# Antibody substitutions against a molybdopterin synthase sulfur carrier subunit

The target is the molybdopterin synthase sulfur carrier subunit from Bacteroidota.

Target sequence: MKVRVKYFGMIAESAGRNEEILELEQGFSLKKLKNQQVQKYQIIDPDSVQLAVNQNLNKEVELKDGDEVAFLPPFAGG

Starting antibody Fv, with the heavy chain (HC) and light chain (LC) each numbered sequentially: VH: QITLKESGPTLVKPTQTLTLTCTFSGFDESITEVTDSWIRQPPGKALEWLASILFLNIKAYNPSLKSRLTVTKDTSKNQVVLTMTNMDPVDTATYYCARRELSGMDYWGQGTLVTVSS VL: DIQMTQSPSSLSTSVGDRVTITCRASQDISKYLAWYQQKPGKAPKLLIYDASTLQSGVASRFSGSGSGTDFTFTISSLQPEDVATYFCQQYFFFPLTFGQGTKLEIK

Modelled complex:
């Protein structure tokens, strides 16, 4: 399956890009995706990174073909 | 002059839907990595986060209120709108909108008191 | 969800005294903690972010320290205009959460 991954703030600086398309096996989890990309780009403060799937932060969903995943740094709430 | 202003009804009856609008003025539109939030405060009580809308229309909601809340953003009008269904007297609070820029700059509206009573 | 617990809930002290307020997170939040000041009838004002960084225009008598789960907010010498309620707030993860507040008064 193909998934579009987007990077923001300091995470994008560490990755050297704003987005990429990844080919993943069926059943690839969000936790596994997070750990893989954190390791690949040596993302600082990896435990602070939160993932949104298709513009939703609070999802425990299986990734599907065509999904968009955003890697978000911490923000102070207003 | 950078400002945020909450607008909407100040009195709502139980079961009605509350709609609040936050209007942003004086912000640099080239700064797109921002988080806009709604926070409420019942009289004499702690602040409670309701919802945020991040850049690229990414949304987050308070889990205890998630079924009642919708946040939307219209960048052409410089507005963020909160909708909260099925209002109850316990929802009486001052409602704030706020913006946090990724740079650390933080801005709050003056707040609007919403009273829920028959 | 990350719970923020402040101590004390209220404090009464004299002008010129050192004030210390603590905030504890229910899990490790690294440095992602803010301190707000709120005066009656006003919106909260951000004083400190990233646990220890002073916001622009904030007086140097305010300071913050800590990381992980335990955080401290300090006013080195209390001034009359510092009468307010103070809140900690974590932004490590959504949902965003606030401490219950500390009411600061002058004797």
């Amino acid at each position: 399956m193909k998934v579009r991954v987007k990077y923001f703030g300091m995470i994008a600086e560490s990755a050297g890009r704003n987005e990429e398309i990844l080919e993943l096996e069926q059943g690839f989890s969000l936790k596994k995706l997070k750990n893989q990309q954190v390791q690949k780009y040596q993302i600082i403060d990896p435990d602070s990174v939160q993932l949104a799937v298709n513009q939703n932060l609070n999802k425990e969903v299986e990734l599907k073909d065509g999904d968009e995943v955003a890697f978000l740094p911490p923000f102070a709430g207003g | 002059q950078i400002t945020l202003k909450e607008s909407g009804p100040t009195l709502v009856k139980p079961t009605q839907t509350l709609t609040l609008t936050c209007t942003f003025s004086g912000f640099d539109e080239s700064i797109t990595e921002v988080t806009d939030s709604w926070i409420r405060q019942p009289p004499g009580k702690a602040l409670e986060w309701l919802a945020s809308i991040l850049f690229l229309n990414i949304k987050a909601y308070n889990p205890s209120l998630k079924s009642r809340l919708t946040v939307t953003k219209d960048t052409s009008k410089n507005q963020v709108v909160l909708t909260m269904t099925n209002m109850d007297p316990v929802d009486t609070a001052t409602y704030y909108c706020a913006r946090r820029e990724l740079s650390g700059m933080d801005y709050w509206g003056q707040g609007t008191l919403v009273t829920v009573s028959s | 969800d990350i719970q923020m617990t402040q101590s004390p809930s209220s404090l009464s002290t004299s002008v010129g005294d050192r004030v210390t307020i603590t905030c504890r997170a229910s899990q490790d939040i690294s440095k992602y903690l803010a301190w707000y000041q709120q005066k009656p009838g006003k919106a909260p004002k951000l004083l400190i972010y990233d646990a220890s960084t002073l916001q622009s225009g904030v007086a140097s008598r305010f300071s913050g320290s800590g990381s992980g789960t335990d955080f401290t907010f300090t006013i080195s010498s209390l001034q009359p205009e510092d009468v307010a309620t103070y809140f900690c707030q974590q932004y490590f993860f959504f949902p965003l959460t606030f401490g219950q507040g500390t009411k600061l008064e002058i004797k």

Every structure and binding effect described here is a computed prediction, not a measurement.

## Round 1: HC L56D

Does binding go down after HC L56D?

Prediction: No, it goes up.

In CDR-H2, the leucine rests against target F8 and forms a backbone hydrogen bond to target Q55. Aspartate keeps both contacts and adds a salt bridge to target K6, which probably outweighs repulsion from nearby target E68. This variant becomes the working design.

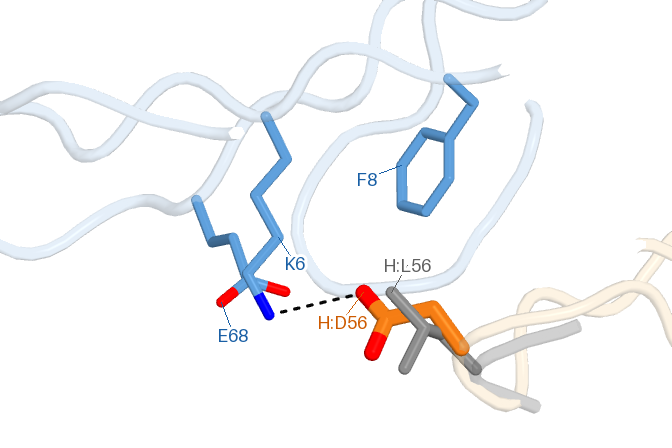
HC L56D beside target K6, F8 and E68, with the old side chain gray, the new one orange and target residues blue. Dashes in these pictures mark polar contacts in a single prediction; the discussion ignores those that don't recur across predictions.

## Round 2: HC N57S

Imagine the working design with only HC N57S changed. How does its affinity compare?

Prediction: It is roughly unchanged.

Either CDR-H2 residue only grazes target Q55. Neighboring HC D56 loses its contacts with target K6, F8 and Q55, so the contacts leave the level result unexplained. Asparagine stays.

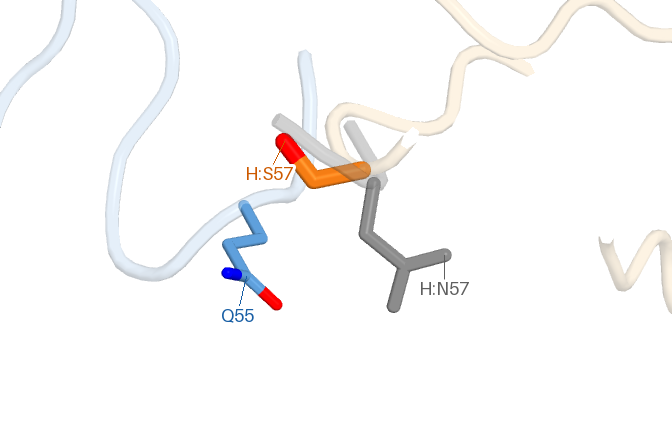
HC N57S with target Q55.

## Round 3: HC D56P

Does HC D56P make a better or a worse binder?

Prediction: A worse binder.

Proline still meets target F8 but gives up the salt bridge to target K6 and the backbone hydrogen bond to target Q55. Its lack of both a charge and a backbone NH plausibly explains the decline. Aspartate stays.

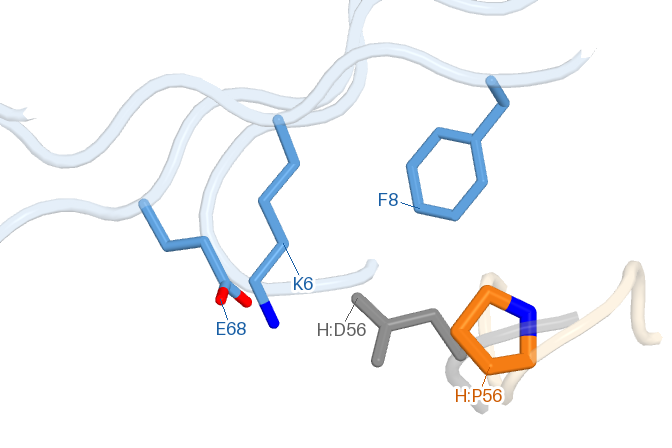
HC D56P with target K6, F8 and E68.

## Round 4: HC E33R

Is HC E33R neutral for binding?

Prediction: Yes, it is neutral.

The CDR-H1 glutamate only brushes target F8 and G9, and arginine finds no lasting contact, which may be why reversing the charge matters little. LC Y32 also loses its hydrogen bond to target D45 without evident cost. The substitution is set aside.

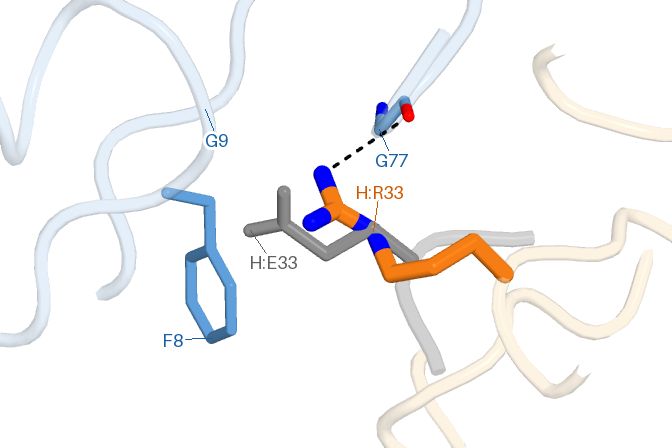
HC E33R with target F8, G9 and G77.

## Round 5: LC Y91R

Does LC Y91R weaken binding?

Prediction: No, it stays level.

The CDR-L3 tyrosine lies against target F75 and A76, whereas arginine scarcely reaches target P74. HC T35 trades target F75 for A76, which HC F55 also picks up, so the heavy chain may compensate. Tyrosine remains.

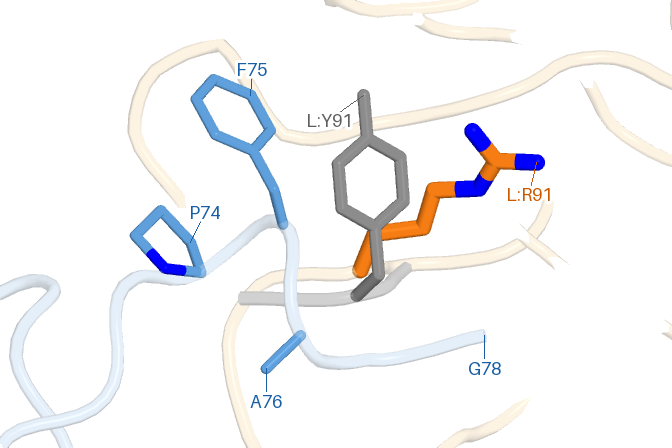
LC Y91R with target P74, F75, A76 and G78.

## Round 6: HC V34W + HC L102G

Picture a version differing only by HC V34W + HC L102G. Where does its affinity stand?

Prediction: It is comparable.

Neither valine nor tryptophan at this CDR-H1 position holds a target contact. In CDR-H3, glycine gives up leucine's packing against target F75 and only skims target G78. The contacts do not show why that loss is tolerated. Neither substitution is kept.

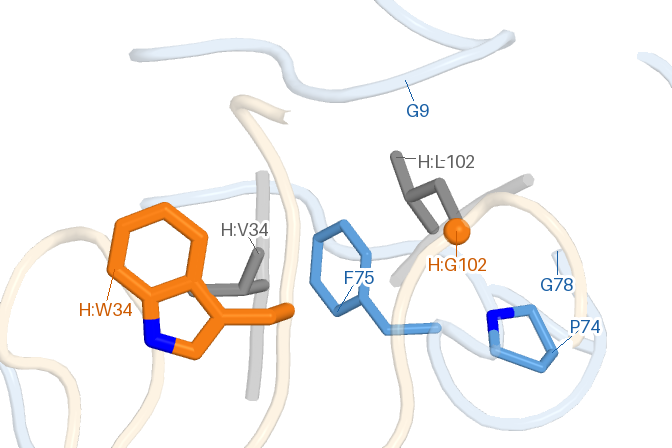
HC V34W + HC L102G with target G9, P74, F75 and G78.

## Round 7: HC D56F + LC F94V

Is the binder better or worse with HC D56F + LC F94V?

Prediction: Neither; it stays comparable.

The HC phenylalanine loses the salt bridge but lies against target K6, F8, Q55 and E68. In CDR-L3, valine stops packing against target Q50 while retaining the backbone hydrogen bond to it and contact with target L57 and F75. Broader packing may replace charge pairing, though the two substitutions cannot be judged separately. The working design stands.

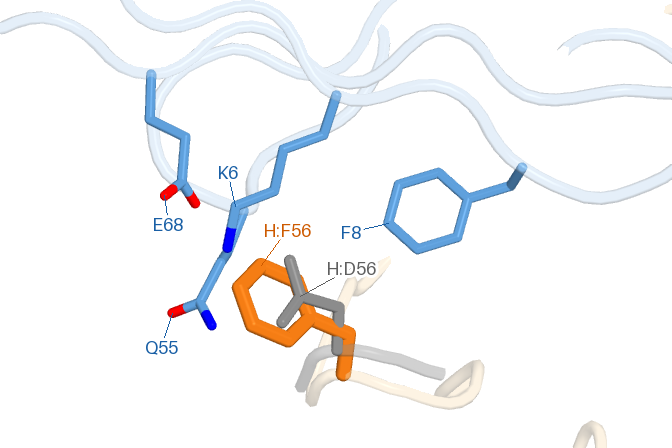
HC D56F with target K6, F8, Q55 and E68.

## Round 8: HC T35M + HC F55P

Is HC T35M + HC F55P a neutral change for binding?

Prediction: No, it is beneficial.

Methionine in CDR-H1 takes over threonine's contact with target F75. Proline in CDR-H2 keeps target F8 and F75 but releases L72. Elsewhere, HC L102 gains target P73 and LC Y91 gains target P74, while HC K59 loses a backbone hydrogen bond to target L57.

A better nonpolar fit around the target's P73–F75 loop may be responsible, though neither substitution can take the credit alone. Both join the working design.

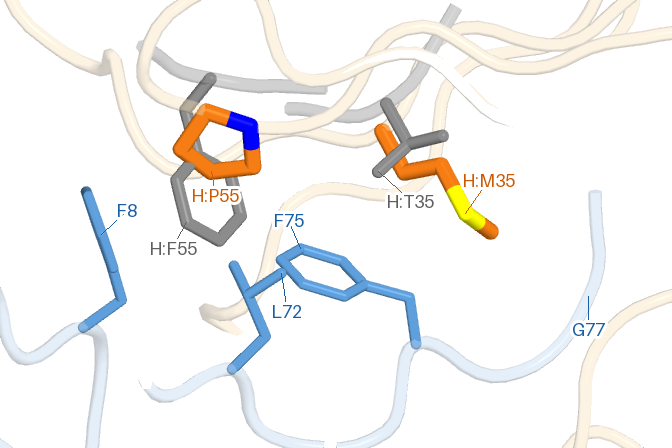
HC T35M + HC F55P with target F8, L72, F75 and G77.

## Round 9: HC M35Y + LC Y32L

Does binding fall after HC M35Y + LC Y32L?

Prediction: Yes, it falls.

The new HC tyrosine keeps target F75 and adds a hydrogen bond to the backbone of target P73. In CDR-L1, leucine retains target S48 and P74 but loses both packing and a hydrogen bond with target D45. Either that loss or the added bulk at HC 35 could be to blame. Both are dropped.

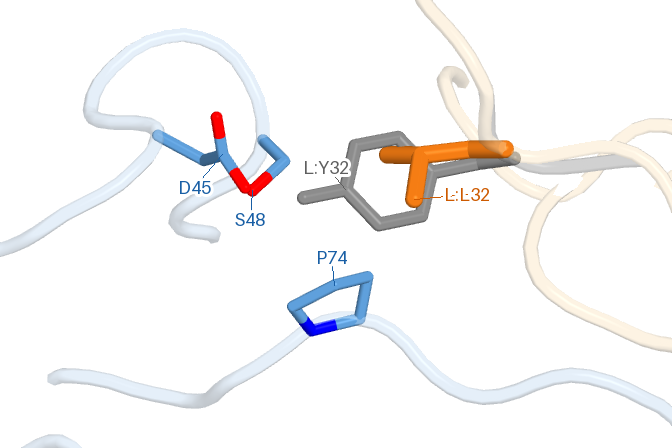
LC Y32L with target D45, S48 and P74.

## Round 10: HC M35K + HC R100A

Suppose the working design carries HC M35K + HC R100A. How does its affinity compare?

Prediction: It is about the same.

Lysine stays against target F75 and hydrogen-bonds to its backbone. In CDR-H3, alanine keeps target F75 but loses arginine's contact with A76. The binder shifts on the target, gaining and losing other contacts in what may be an even trade. The pair is not adopted.

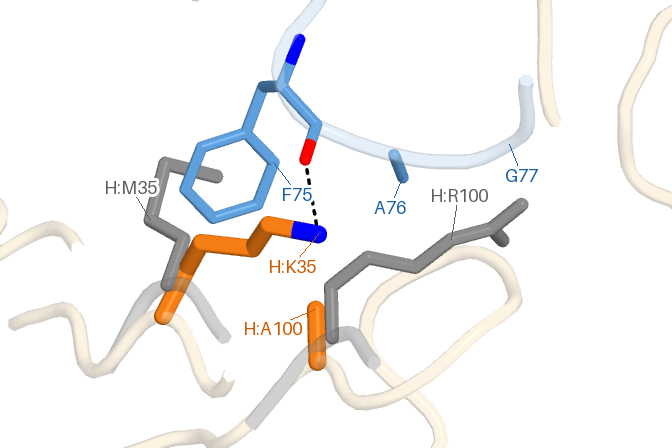
HC M35K + HC R100A with target F75, A76 and G77.

## Round 11: HC A60Y

Does HC A60Y improve or worsen the binder?

Prediction: It worsens it.

Alanine in CDR-H2 lightly touches target L57, while tyrosine presses against target L57 and N58. More contact does not help here, perhaps because the space suits only a small side chain. Alanine stays.

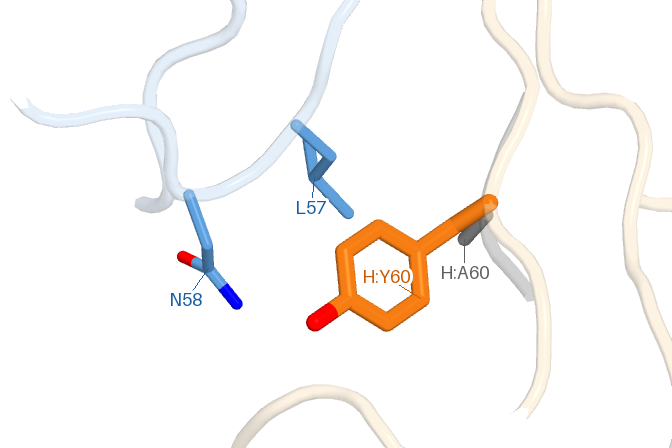
HC A60Y with target L57 and N58.

## Round 12: LC F93Y

As far as binding goes, is LC F93Y neutral?

Prediction: Yes, neutral.

Both rings in CDR-L3 only skim target Q50, so the added hydroxyl seems to have little to do. Phenylalanine remains.

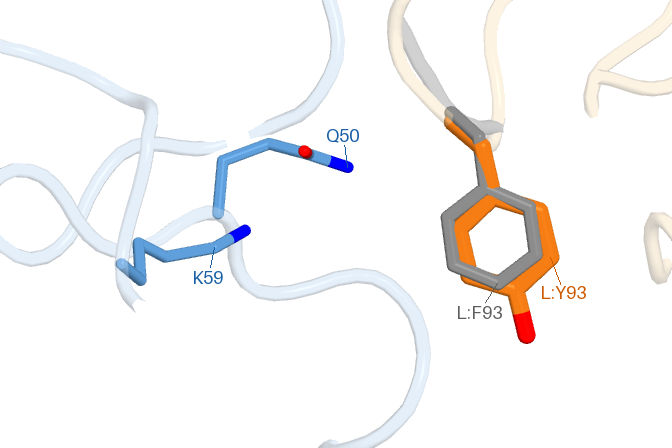
LC F93Y with target Q50 and K59.

## Round 13: HC R100A

Does HC R100A on its own reduce binding?

Prediction: No, binding increases.

Arginine lies against target F75 and A76, whereas alanine meets target G77. HC D106 now also reaches target G77, and framework residue HC W108 reaches target G78. Removing the long side chain probably lets the target's terminal glycines settle in.

Those contacts do not appear in round 10, suggesting that HC M35K masks the benefit there. HC R100A enters the working design.

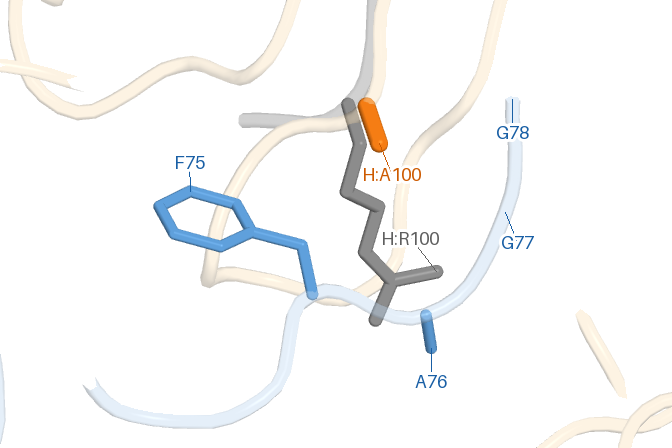
HC R100A with target F75, A76, G77 and G78.

## Round 14: HC I58H

Imagine HC I58H as the only difference. What happens to affinity?

Prediction: It is far lower.

The CDR-H2 isoleucine sits against target A52, Q55 and L72. Histidine adds target F8 and A70, but HC A100, D106 and W108 all lose hold of the target's tail. A polar ring may fit this largely nonpolar patch poorly and unsettle the wider interface. Isoleucine stays.

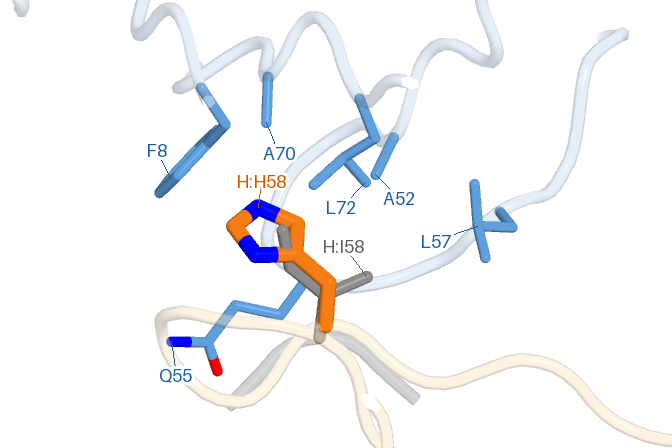
HC I58H with target F8, A52, Q55, L57, A70 and L72.

## Round 15: HC A60M

Does HC A60M give a better or a worse binder?

Prediction: A much worse binder.

Both residues contact target L57. With methionine, however, backbone hydrogen bonds vanish between HC K59 and target Q55 and between LC F92 and target Q50, and HC D56 leaves target F8. Together with round 11, this suggests that bulk here crowds the interface. Alanine is retained.

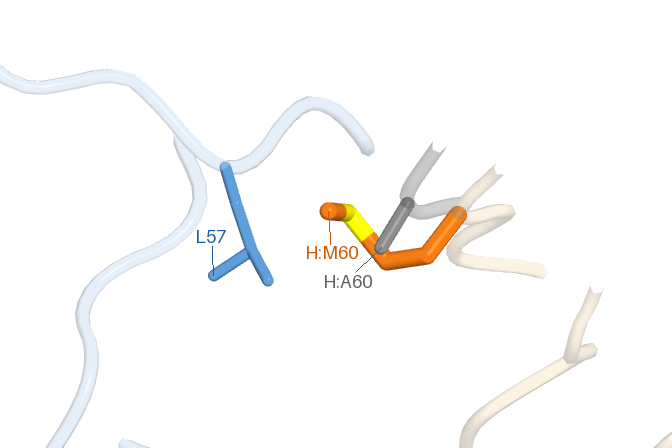
HC A60M with target L57.

## Round 16: LC Y32R

Is LC Y32R neutral for binding?

Prediction: No, it is strongly detrimental.

Tyrosine hydrogen-bonds to target D45 and nestles against target D45, S48 and P74. Arginine keeps only target P74, forming no salt bridge despite its charge. CDR-H3 also loses contacts with target P73, G77 and G78. Since round 4 tolerates losing the hydrogen bond, the ring's packing probably matters more. Tyrosine stays.

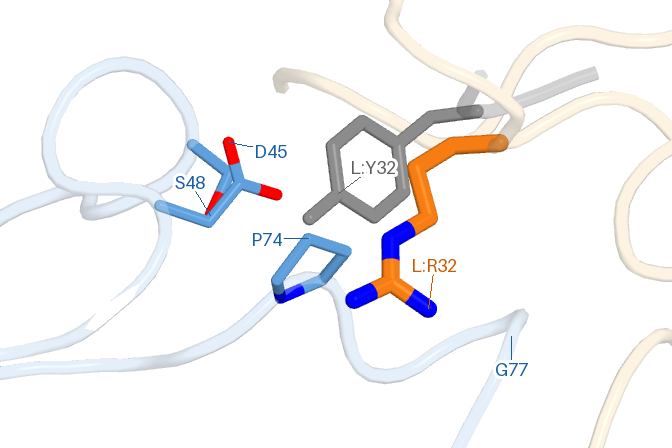
LC Y32R with target D45, S48, P74 and G77.

## Round 17: LC F93L

Does binding drop with LC F93L?

Prediction: No, it holds level.

Both side chains only brush target D47 and Q50, consistent with a tolerant edge position. LC F92 loses its backbone hydrogen bond to target Q50 without apparent penalty. The working design is unchanged.

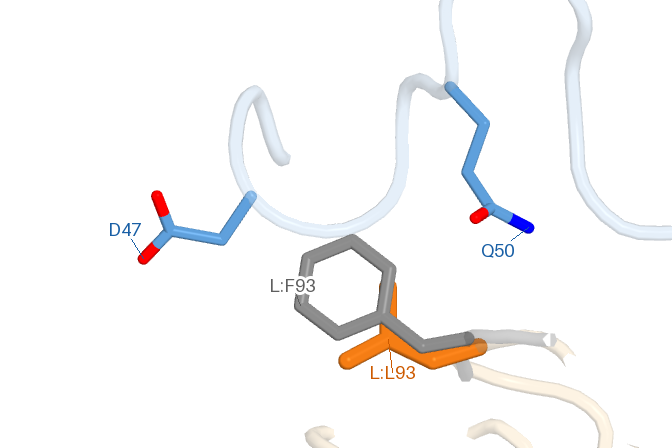
LC F93L with target D47 and Q50.

## HC T35M + HC F55P + HC L56D + HC R100A

This combination is the best of the series. It is predicted to bind far better than the start, and its interface is modelled with confidence.

Final sequence: VH: QITLKESGPTLVKPTQTLTLTCTFSGFDESITEVMDSWIRQPPGKALEWLASILPDNIKAYNPSLKSRLTVTKDTSKNQVVLTMTNMDPVDTATYYCARAELSGMDYWGQGTLVTVSS VL: DIQMTQSPSSLSTSVGDRVTITCRASQDISKYLAWYQQKPGKAPKLLIYDASTLQSGVASRFSGSGSGTDFTFTISSLQPEDVATYFCQQYFFFPLTFGQGTKLEIK

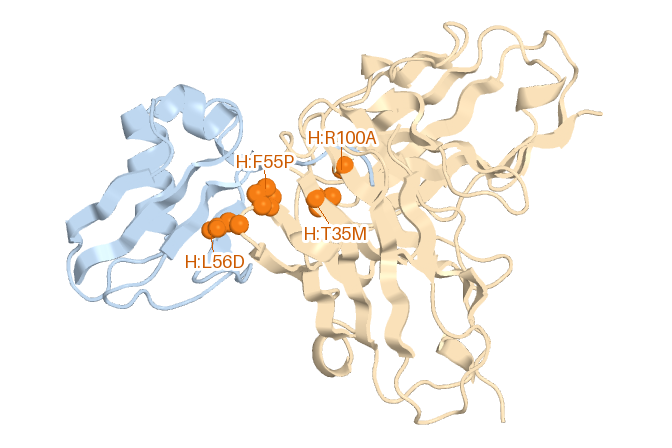
The whole final complex, with the target pale blue, the binder pale orange and side chains that differ from the start as orange spheres.

## What this target wants from a binder

Along the target's strands, the predictions favor a closely fitted CDR-H2. Nonpolar HC I58 covers target A52 and L72, acidic HC D56 pairs with target K6, and small HC A60 sits beside target L57. The backbone of HC K59 bonds to target Q55 and L57.

Around target F75, they favor nonpolar packing, including HC M35 and HC P55 as a pair. A small residue at HC 100 appears to leave room for target G77 and G78. On the light chain, aromatic LC Y32 spans target D45, S48 and P74, while LC 93 tolerates tyrosine or leucine.

The predictions argue against bulk at HC 60, histidine at HC 58, proline at HC 56 and arginine at LC 32. They also caution against judging a side chain by how much it touches, since a local gain can come with losses across the interface.